Q: The target is a deazaflavin-dependent oxidoreductase (nitroreductase family) from Actinomycetes.

Target sequence: MAQDDWVVKQLQKIDAAGTTAAATVMDRPIVVTLQKGAKTGELRRVPLMRVEHEGSYAAVASKGGAPKDPVWYNNLIAHPDIEVMDGTQTHPVRARLLDPESEEYGLWWARSVEAYPEYAKYQEKTSRKIPVFVLEPR

Starting binder: SKEALALIEAVLQSPEFQELANNLDTDGLVEMLTSRYSDEELEEMMKALEDADYFSEESAFLYSALKEWAERKAAQ

Modelled complex:
């Protein structure tokens, strides 16, 4: 399982500076989730668009509107106790998959689209209801 | 495939892609892709991204443009 070379360079910038502020995606801030592989348990760093509200974050499993979820969806299902690096700080959080028909999903989807409008376009390109996890402080 | 991954990397590293992505210019990216790559190469890139375990938000934007191209082609 290989990450984009671009992701490796992003993580190198963050590591050198000690802050996620050192890297942006499409001029937007990011966070780095520290996940465990669903099958292997190996630690994986997964950068995501920063979608934050009152100390909780969204992890939006859009994969650009592709027909299948990103593999890290399975990581969060199997190993929901993770960490999020945001700025200079790393916080323990627990991932909780939102019911796509719930009011809470609607609120977090709106926050996600506000942070990165392309999520709305990605949703139009797939019949899959794009999963959203909330990453809550633990 | 190794060839499709190399094409994707070349696009993601290009300064033209970075400018288009920063402006969220999907139409411009579709034009860039069709001017530089054959239909077969674009299909291979799209499939490689669909099959990838994980890809960056920039790769997601590229995939969205490839999907847009494919939808336009199917509508012709």

A: Every structure and outcome here is computed, not measured.

Q: The binder's Leu24 rests against the target's Met26 and Glu118. Is leucine 24 to tyrosine predicted to bind better, worse or the same?

A: Far worse. Tyrosine keeps both neighbours, reaches the target's Tyr116, and hydrogen bonds to Arg28 and the Met26 backbone. These gains don't explain the loss, though the ring may be too bulky here.

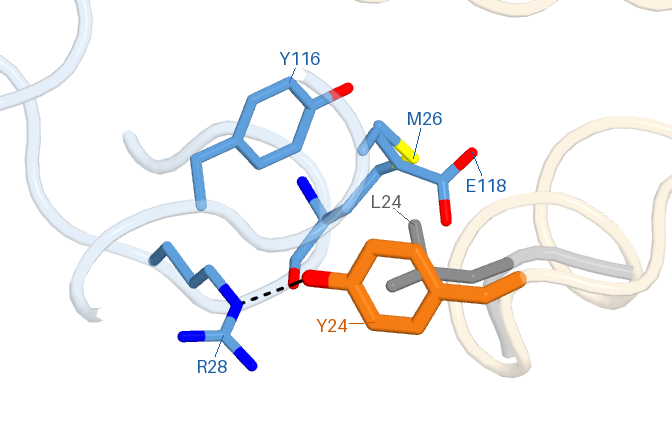
Leucine 24 to tyrosine beside Met26, Arg28, Tyr116 and Glu118, with the old side chain gray, the new orange and target residues blue. In every panel, a dashed line is a polar contact in that particular model; the text follows the consensus of the predictions, so the two can differ.

Q: Glu9 in the binder's first helix lies near the target's similarly charged Asp5. Could glutamate 9 to alanine give a tighter hold?

A: No, the predicted hold stays similar. Alanine makes no lasting contact, and removing the repulsion apparently isn't enough.

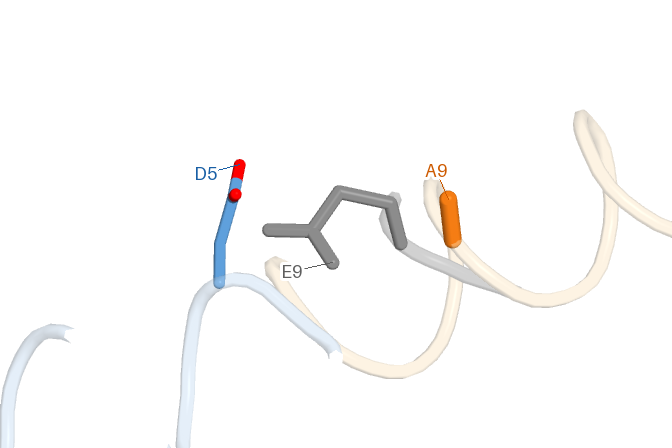
Glutamate 9 to alanine, with the target's Asp5.

Q: Glu68, in the binder's last helix, forms a salt bridge with the target's Lys125. How does glutamate 68 to aspartate affect the bound state?

A: It is essentially unaltered in the prediction. The shorter acid keeps the bridge, while the binder's Glu71 loses its own and Ser64 gains a hydrogen bond to that lysine.

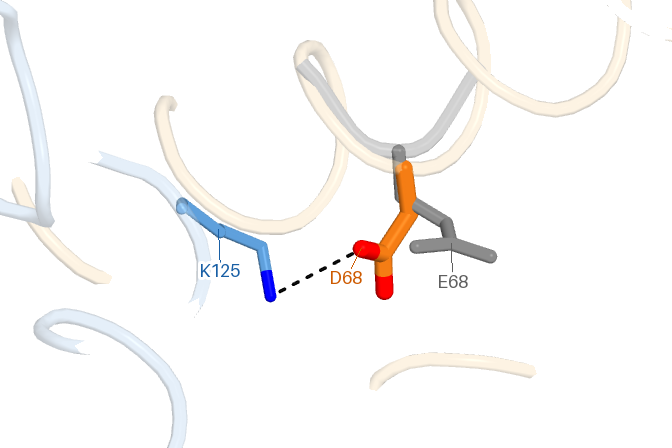
Glutamate 68 to aspartate, with the target's Lys125.

Q: The binder's Glu9 sits near the target's Asp5, and Ala60 against its Tyr122. Would glutamate 9 to arginine with alanine 60 to glycine tighten or loosen the grip?

A: Tighten it, by prediction, making this the running best. Arginine bridges to Asp5, glycine only grazes the target, and the binder's Glu57 gains a hydrogen bond to the target's Met49 backbone. Turning repulsion into attraction plausibly helps, but either mutation could be responsible.

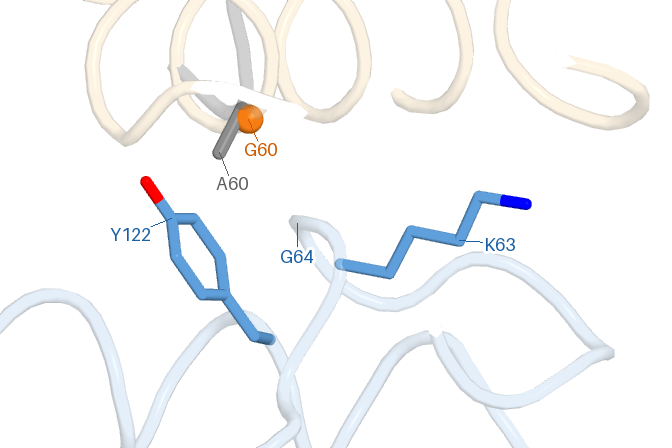
Alanine 60 to glycine, with the target's Lys63, Gly64 and Tyr122.

Q: The binder's Ala21 touches the target's Met26, and Phe55 its Lys63. Is alanine 21 to leucine with phenylalanine 55 to glutamate affinity-enhancing, affinity-reducing or neutral?

A: Strongly affinity-reducing, as modelled. Leucine still meets Met26, and glutamate bonds to the target's Gln3 and Arg44. However, the binder's Asp53 and Tyr54 lose hydrogen bonds and Asn22 leaves the target's Asp27. Crowding at 21 is one possible cause.

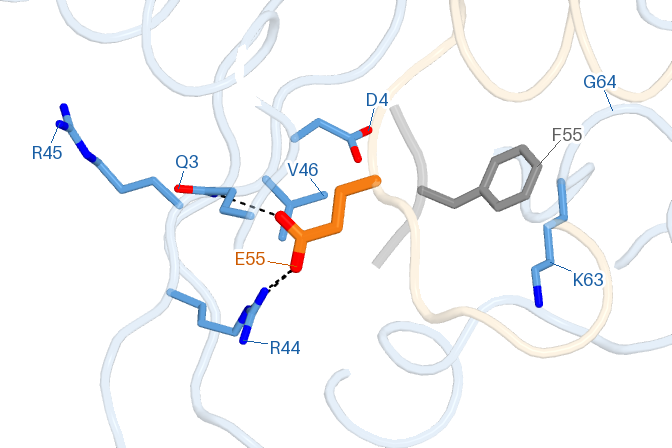
Phenylalanine 55 to glutamate, with target residues including Gln3, Arg44 and Lys63.

Q: The binder's Glu68 still pairs with the target's Lys125. Is glutamate 68 to aspartate better, worse or the same against the current running best?

A: About the same, computationally. Again its bridge survives and Glu71's goes, suggesting that either acid serves at 68.

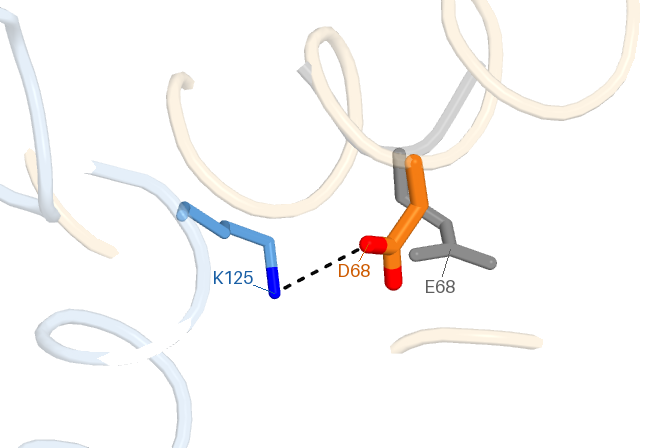
Glutamate 68 to aspartate, beside the target's Lys125.

Q: The binder's Glu58 lies against the target's Trp6 and Val25, hydrogen bonding to Trp6 and Gln10. Could glutamate 58 to glycine strengthen the hold?

A: No, a looser hold is expected. Glycine merely brushes Trp6 and Met26. Losing the side chain's bonds and packing probably hurts, and glycine may also weaken the helix.

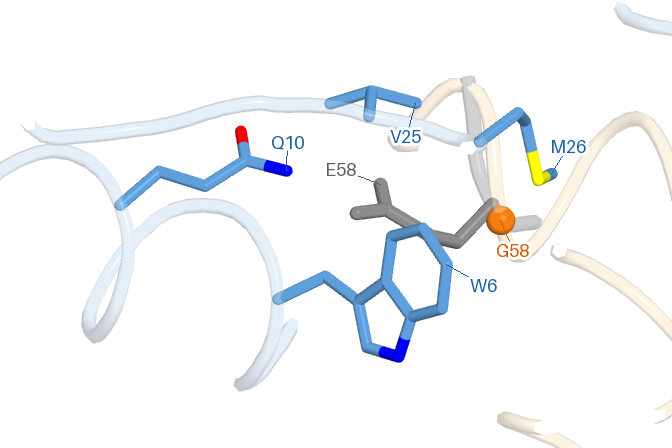
Glutamate 58 to glycine, with the target's Trp6, Gln10, Val25 and Met26.

Q: Phe55, in a binder loop, leans on the target's Lys63. What does phenylalanine 55 to aspartate do to the bound state?

A: It is predicted to stabilise it, and the mutation joins the running best. Aspartate bridges to the target's Arg44 despite nearby Asp4. Glutamate made that bridge too, so the earlier loss may reflect its extra length or the accompanying Leu21.

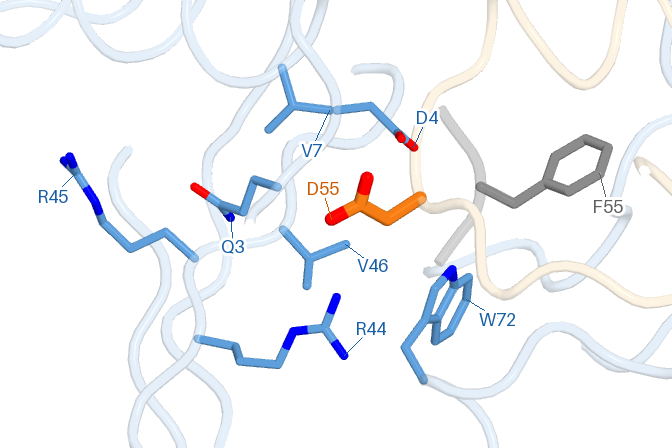
Phenylalanine 55 to aspartate, with target residues including Asp4 and Arg44.

Q: The binder's Asp53 pairs with the target's Arg44 and touches Val71, while Tyr63 covers its Gly65 and Ala66. Would aspartate 53 to serine with tyrosine 63 to lysine tighten or loosen the grip?

A: Loosen it greatly, the predictions say, leaving no reliable placement for the binder. Losing the charge, the aromatic cover or both could be responsible.

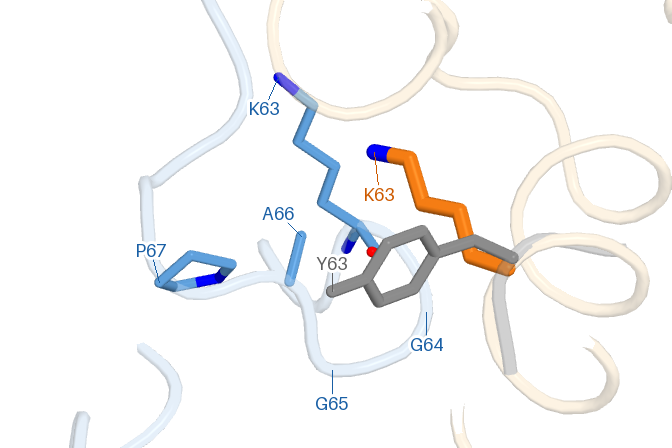
Tyrosine 63 to lysine, overlaid on the earlier pose beside the target's Lys63 through Pro67.

Q: The binder's Gln13 hydrogen bonds to the target's Asp5, while Glu50 touches Pro67 and makes a backbone bond to Lys63. How would you classify glutamine 13 to glutamate with glutamate 50 to leucine?

A: Neutral in predicted affinity. Glu13 brings like charges together at Asp5, while Leu50 keeps Pro67 and makes a backbone bond to the target's Lys68. The binder's Asp55 swaps Arg44 for Lys63, so gains and losses may cancel.

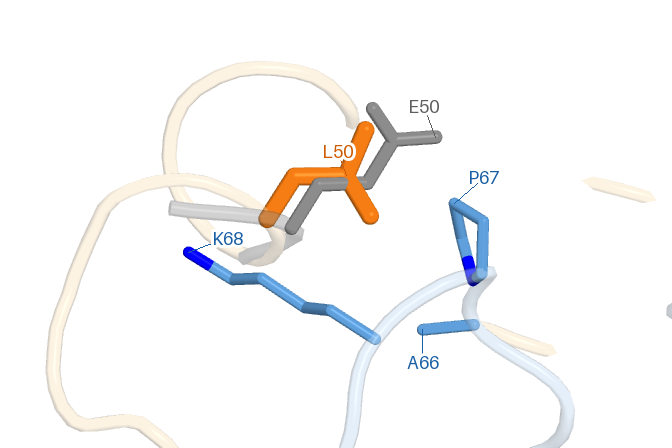
Glutamate 50 to leucine, with the target's Ala66, Pro67 and Lys68.

Q: The binder's Ala21 contacts the target's Met26, and Tyr54 only skims its Asp4 and Lys63. Is alanine 21 to glycine with tyrosine 54 to isoleucine better, worse or the same?

A: Better, as computed, and both are carried forward. Glycine hardly meets Met26, but the binder's Phe61 now lies against it. Ile54 makes a backbone hydrogen bond to Lys63, and the binder's Asp55 trades Arg44 for the target's Pro70. Smaller residues may allow closer seating, though neither is tested alone.

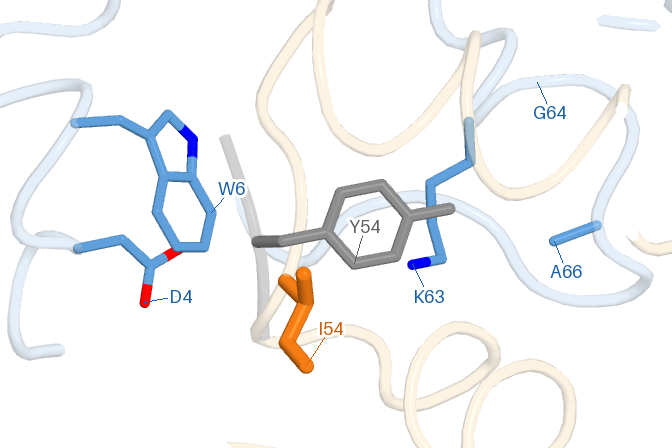
Tyrosine 54 to isoleucine, with target residues including Asp4 and Lys63.

Q: The binder's Leu12 touches the target's Trp6, while Glu57 lies along Met49 and hydrogen bonds to its backbone and Tyr119. Could leucine 12 to tyrosine with glutamate 57 to aspartate tighten the hold?

A: No, the modelled hold is much looser. Tyrosine bonds to the target's Asp4 and leaves Trp6. Aspartate touches Val25 and Met49 but makes neither hydrogen bond, probably being too short. Either mutation could contribute.

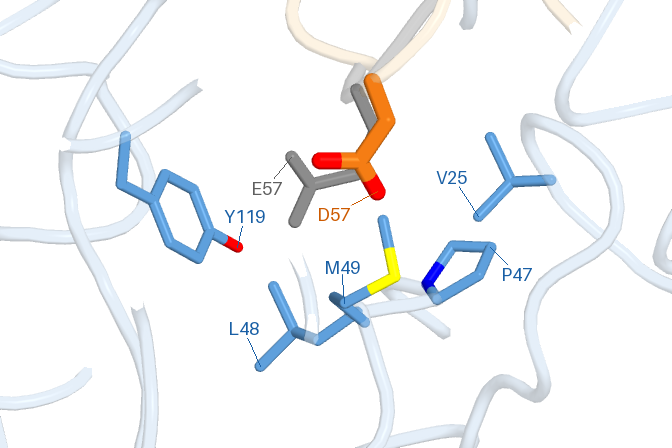
Glutamate 57 to aspartate, with target residues including Val25, Met49 and Tyr119.

Q: The binder's Gln13 now only brushes the target's Asp5, Trp6 and Lys9. What is the impact of glutamine 13 to leucine?

A: The computed bound state is about as stable as before. Leucine settles on Trp6 as the binder's Ser56 loses packing there, perhaps an even exchange.

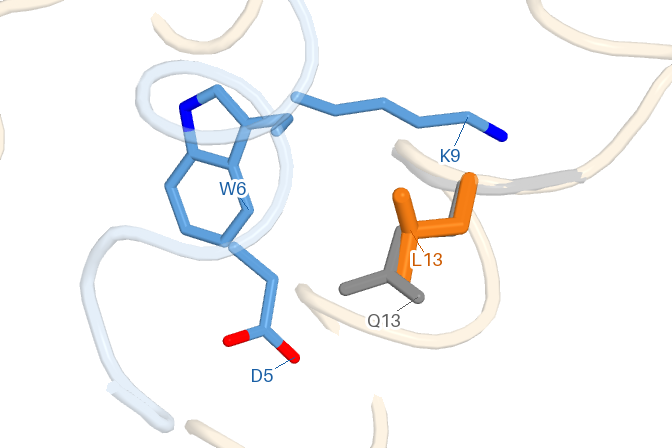
Glutamine 13 to leucine, with the target's Asp5, Trp6 and Lys9.

Q: The binder's Glu57 bonds to the target's Met49 backbone and Tyr119. Would glutamate 57 to lysine tighten or loosen the grip?

A: Loosen it sharply, in the prediction, with no dependable bound arrangement. Lysine's ammonium group cannot accept hydrogen bonds, which this site seems to need.

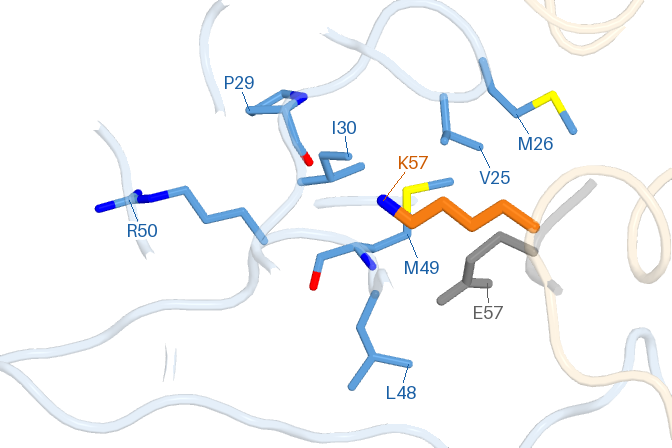
Glutamate 57 to lysine, overlaid on the earlier pose beside target residues including Met49 and Arg50.

Q: The binder's Arg9 now rests on the target's Trp6, and Asp53 grazes Met1, Asp4 and Val71. Is arginine 9 to lysine with aspartate 53 to glutamate affinity-enhancing, affinity-reducing or neutral?

A: Neutral, as predicted. Lysine bridges to the target's Asp5, and glutamate stays peripheral. Both preserve charge, which may explain the tolerance.

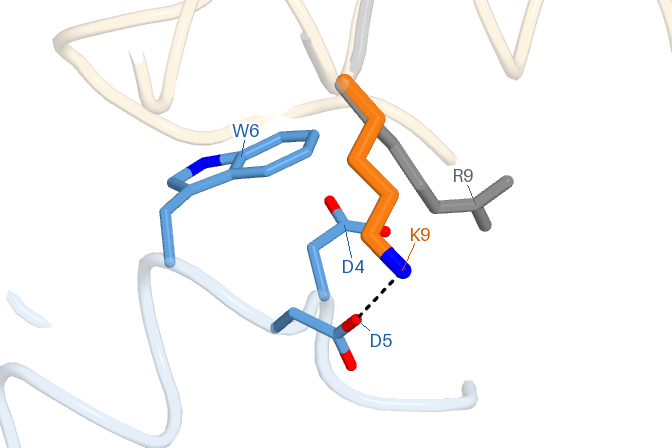
Arginine 9 to lysine, with the target's Asp4, Asp5 and Trp6.

Q: The binder's Ile8 just reaches the target's Trp6, and Ser64 nestles against Tyr122 and Lys125. Is isoleucine 8 to valine with serine 64 to threonine better, worse or the same?

A: Worse, by prediction. Valine has no lasting contact, and threonine keeps only Tyr122. Those losses may outweigh new bonds from the binder's Arg9 and Gln13, but the two effects can't be separated.

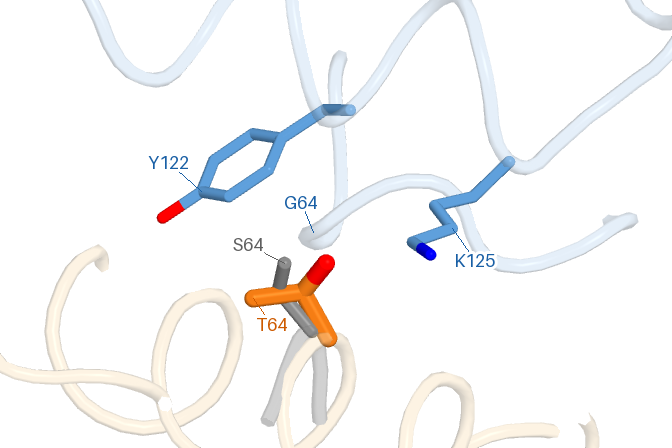
Serine 64 to threonine, with the target's Gly64, Tyr122 and Lys125.

Q: The binder's Asp53 lightly touches the target's Met1, Asp4 and Val71. Could aspartate 53 to proline give a tighter hold?

A: No, a far looser one is predicted. Proline makes no lasting contact and the binder shifts, losing Ile54's bond to the target's Lys63, Leu12's packing on Trp6 and Ser56's bond to it. The rigid ring probably distorts the loop.

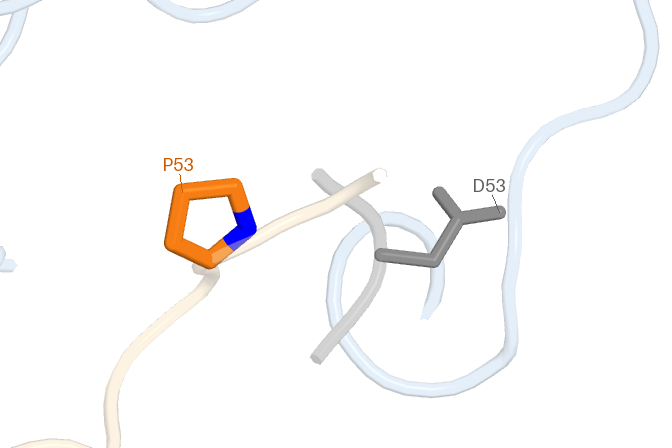
Aspartate 53 to proline, with the old binder overlaid on the new pose.

Q: Which design is best overall?

A: The one carrying Arg9, Gly21, Ile54, Asp55 and Gly60, predicted to bind far better than the start.

Its sequence: SKEALALIRAVLQSPEFQELGNNLDTDGLVEMLTSRYSDEELEEMMKALEDADIDSEESGFLYSALKEWAERKAAQ

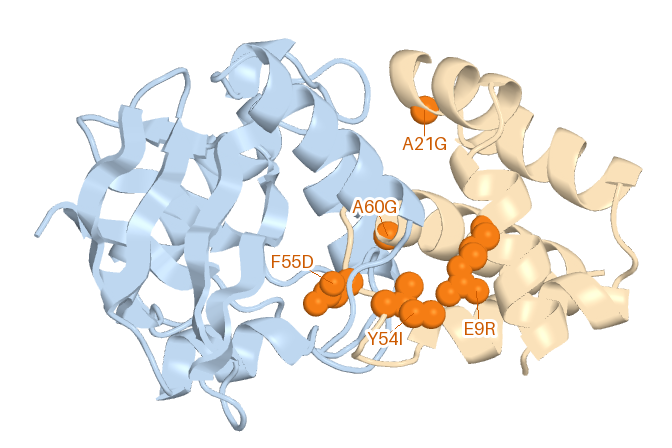
The final complex, with the target pale blue, the binder pale orange and changed side chains as orange spheres.

Q: What does this target want from a binder?

A: The predictions favor glutamate at binder positions 57 and 58, the first bonding to the target's Met49 backbone and Tyr119, the second lying against Trp6 and bonding to Gln10. They favor leucine at 24 beside the target's Met26, also covered by the binder's Phe17 and Phe61, and aspartate at 55, in a loop making backbone bonds to the target's Lys63 and Val71. Either acid at 68 suits the target's Lys125.

Evidence from paired mutations is less certain, but favors a positive residue at binder position 9, glycine at 21 and 60, isoleucine at 54, and keeping Ile8, Leu12, Tyr63 and Ser64. The predictions disfavor tyrosine at 24, proline at 53, lysine and possibly aspartate at 57, and glycine at 58.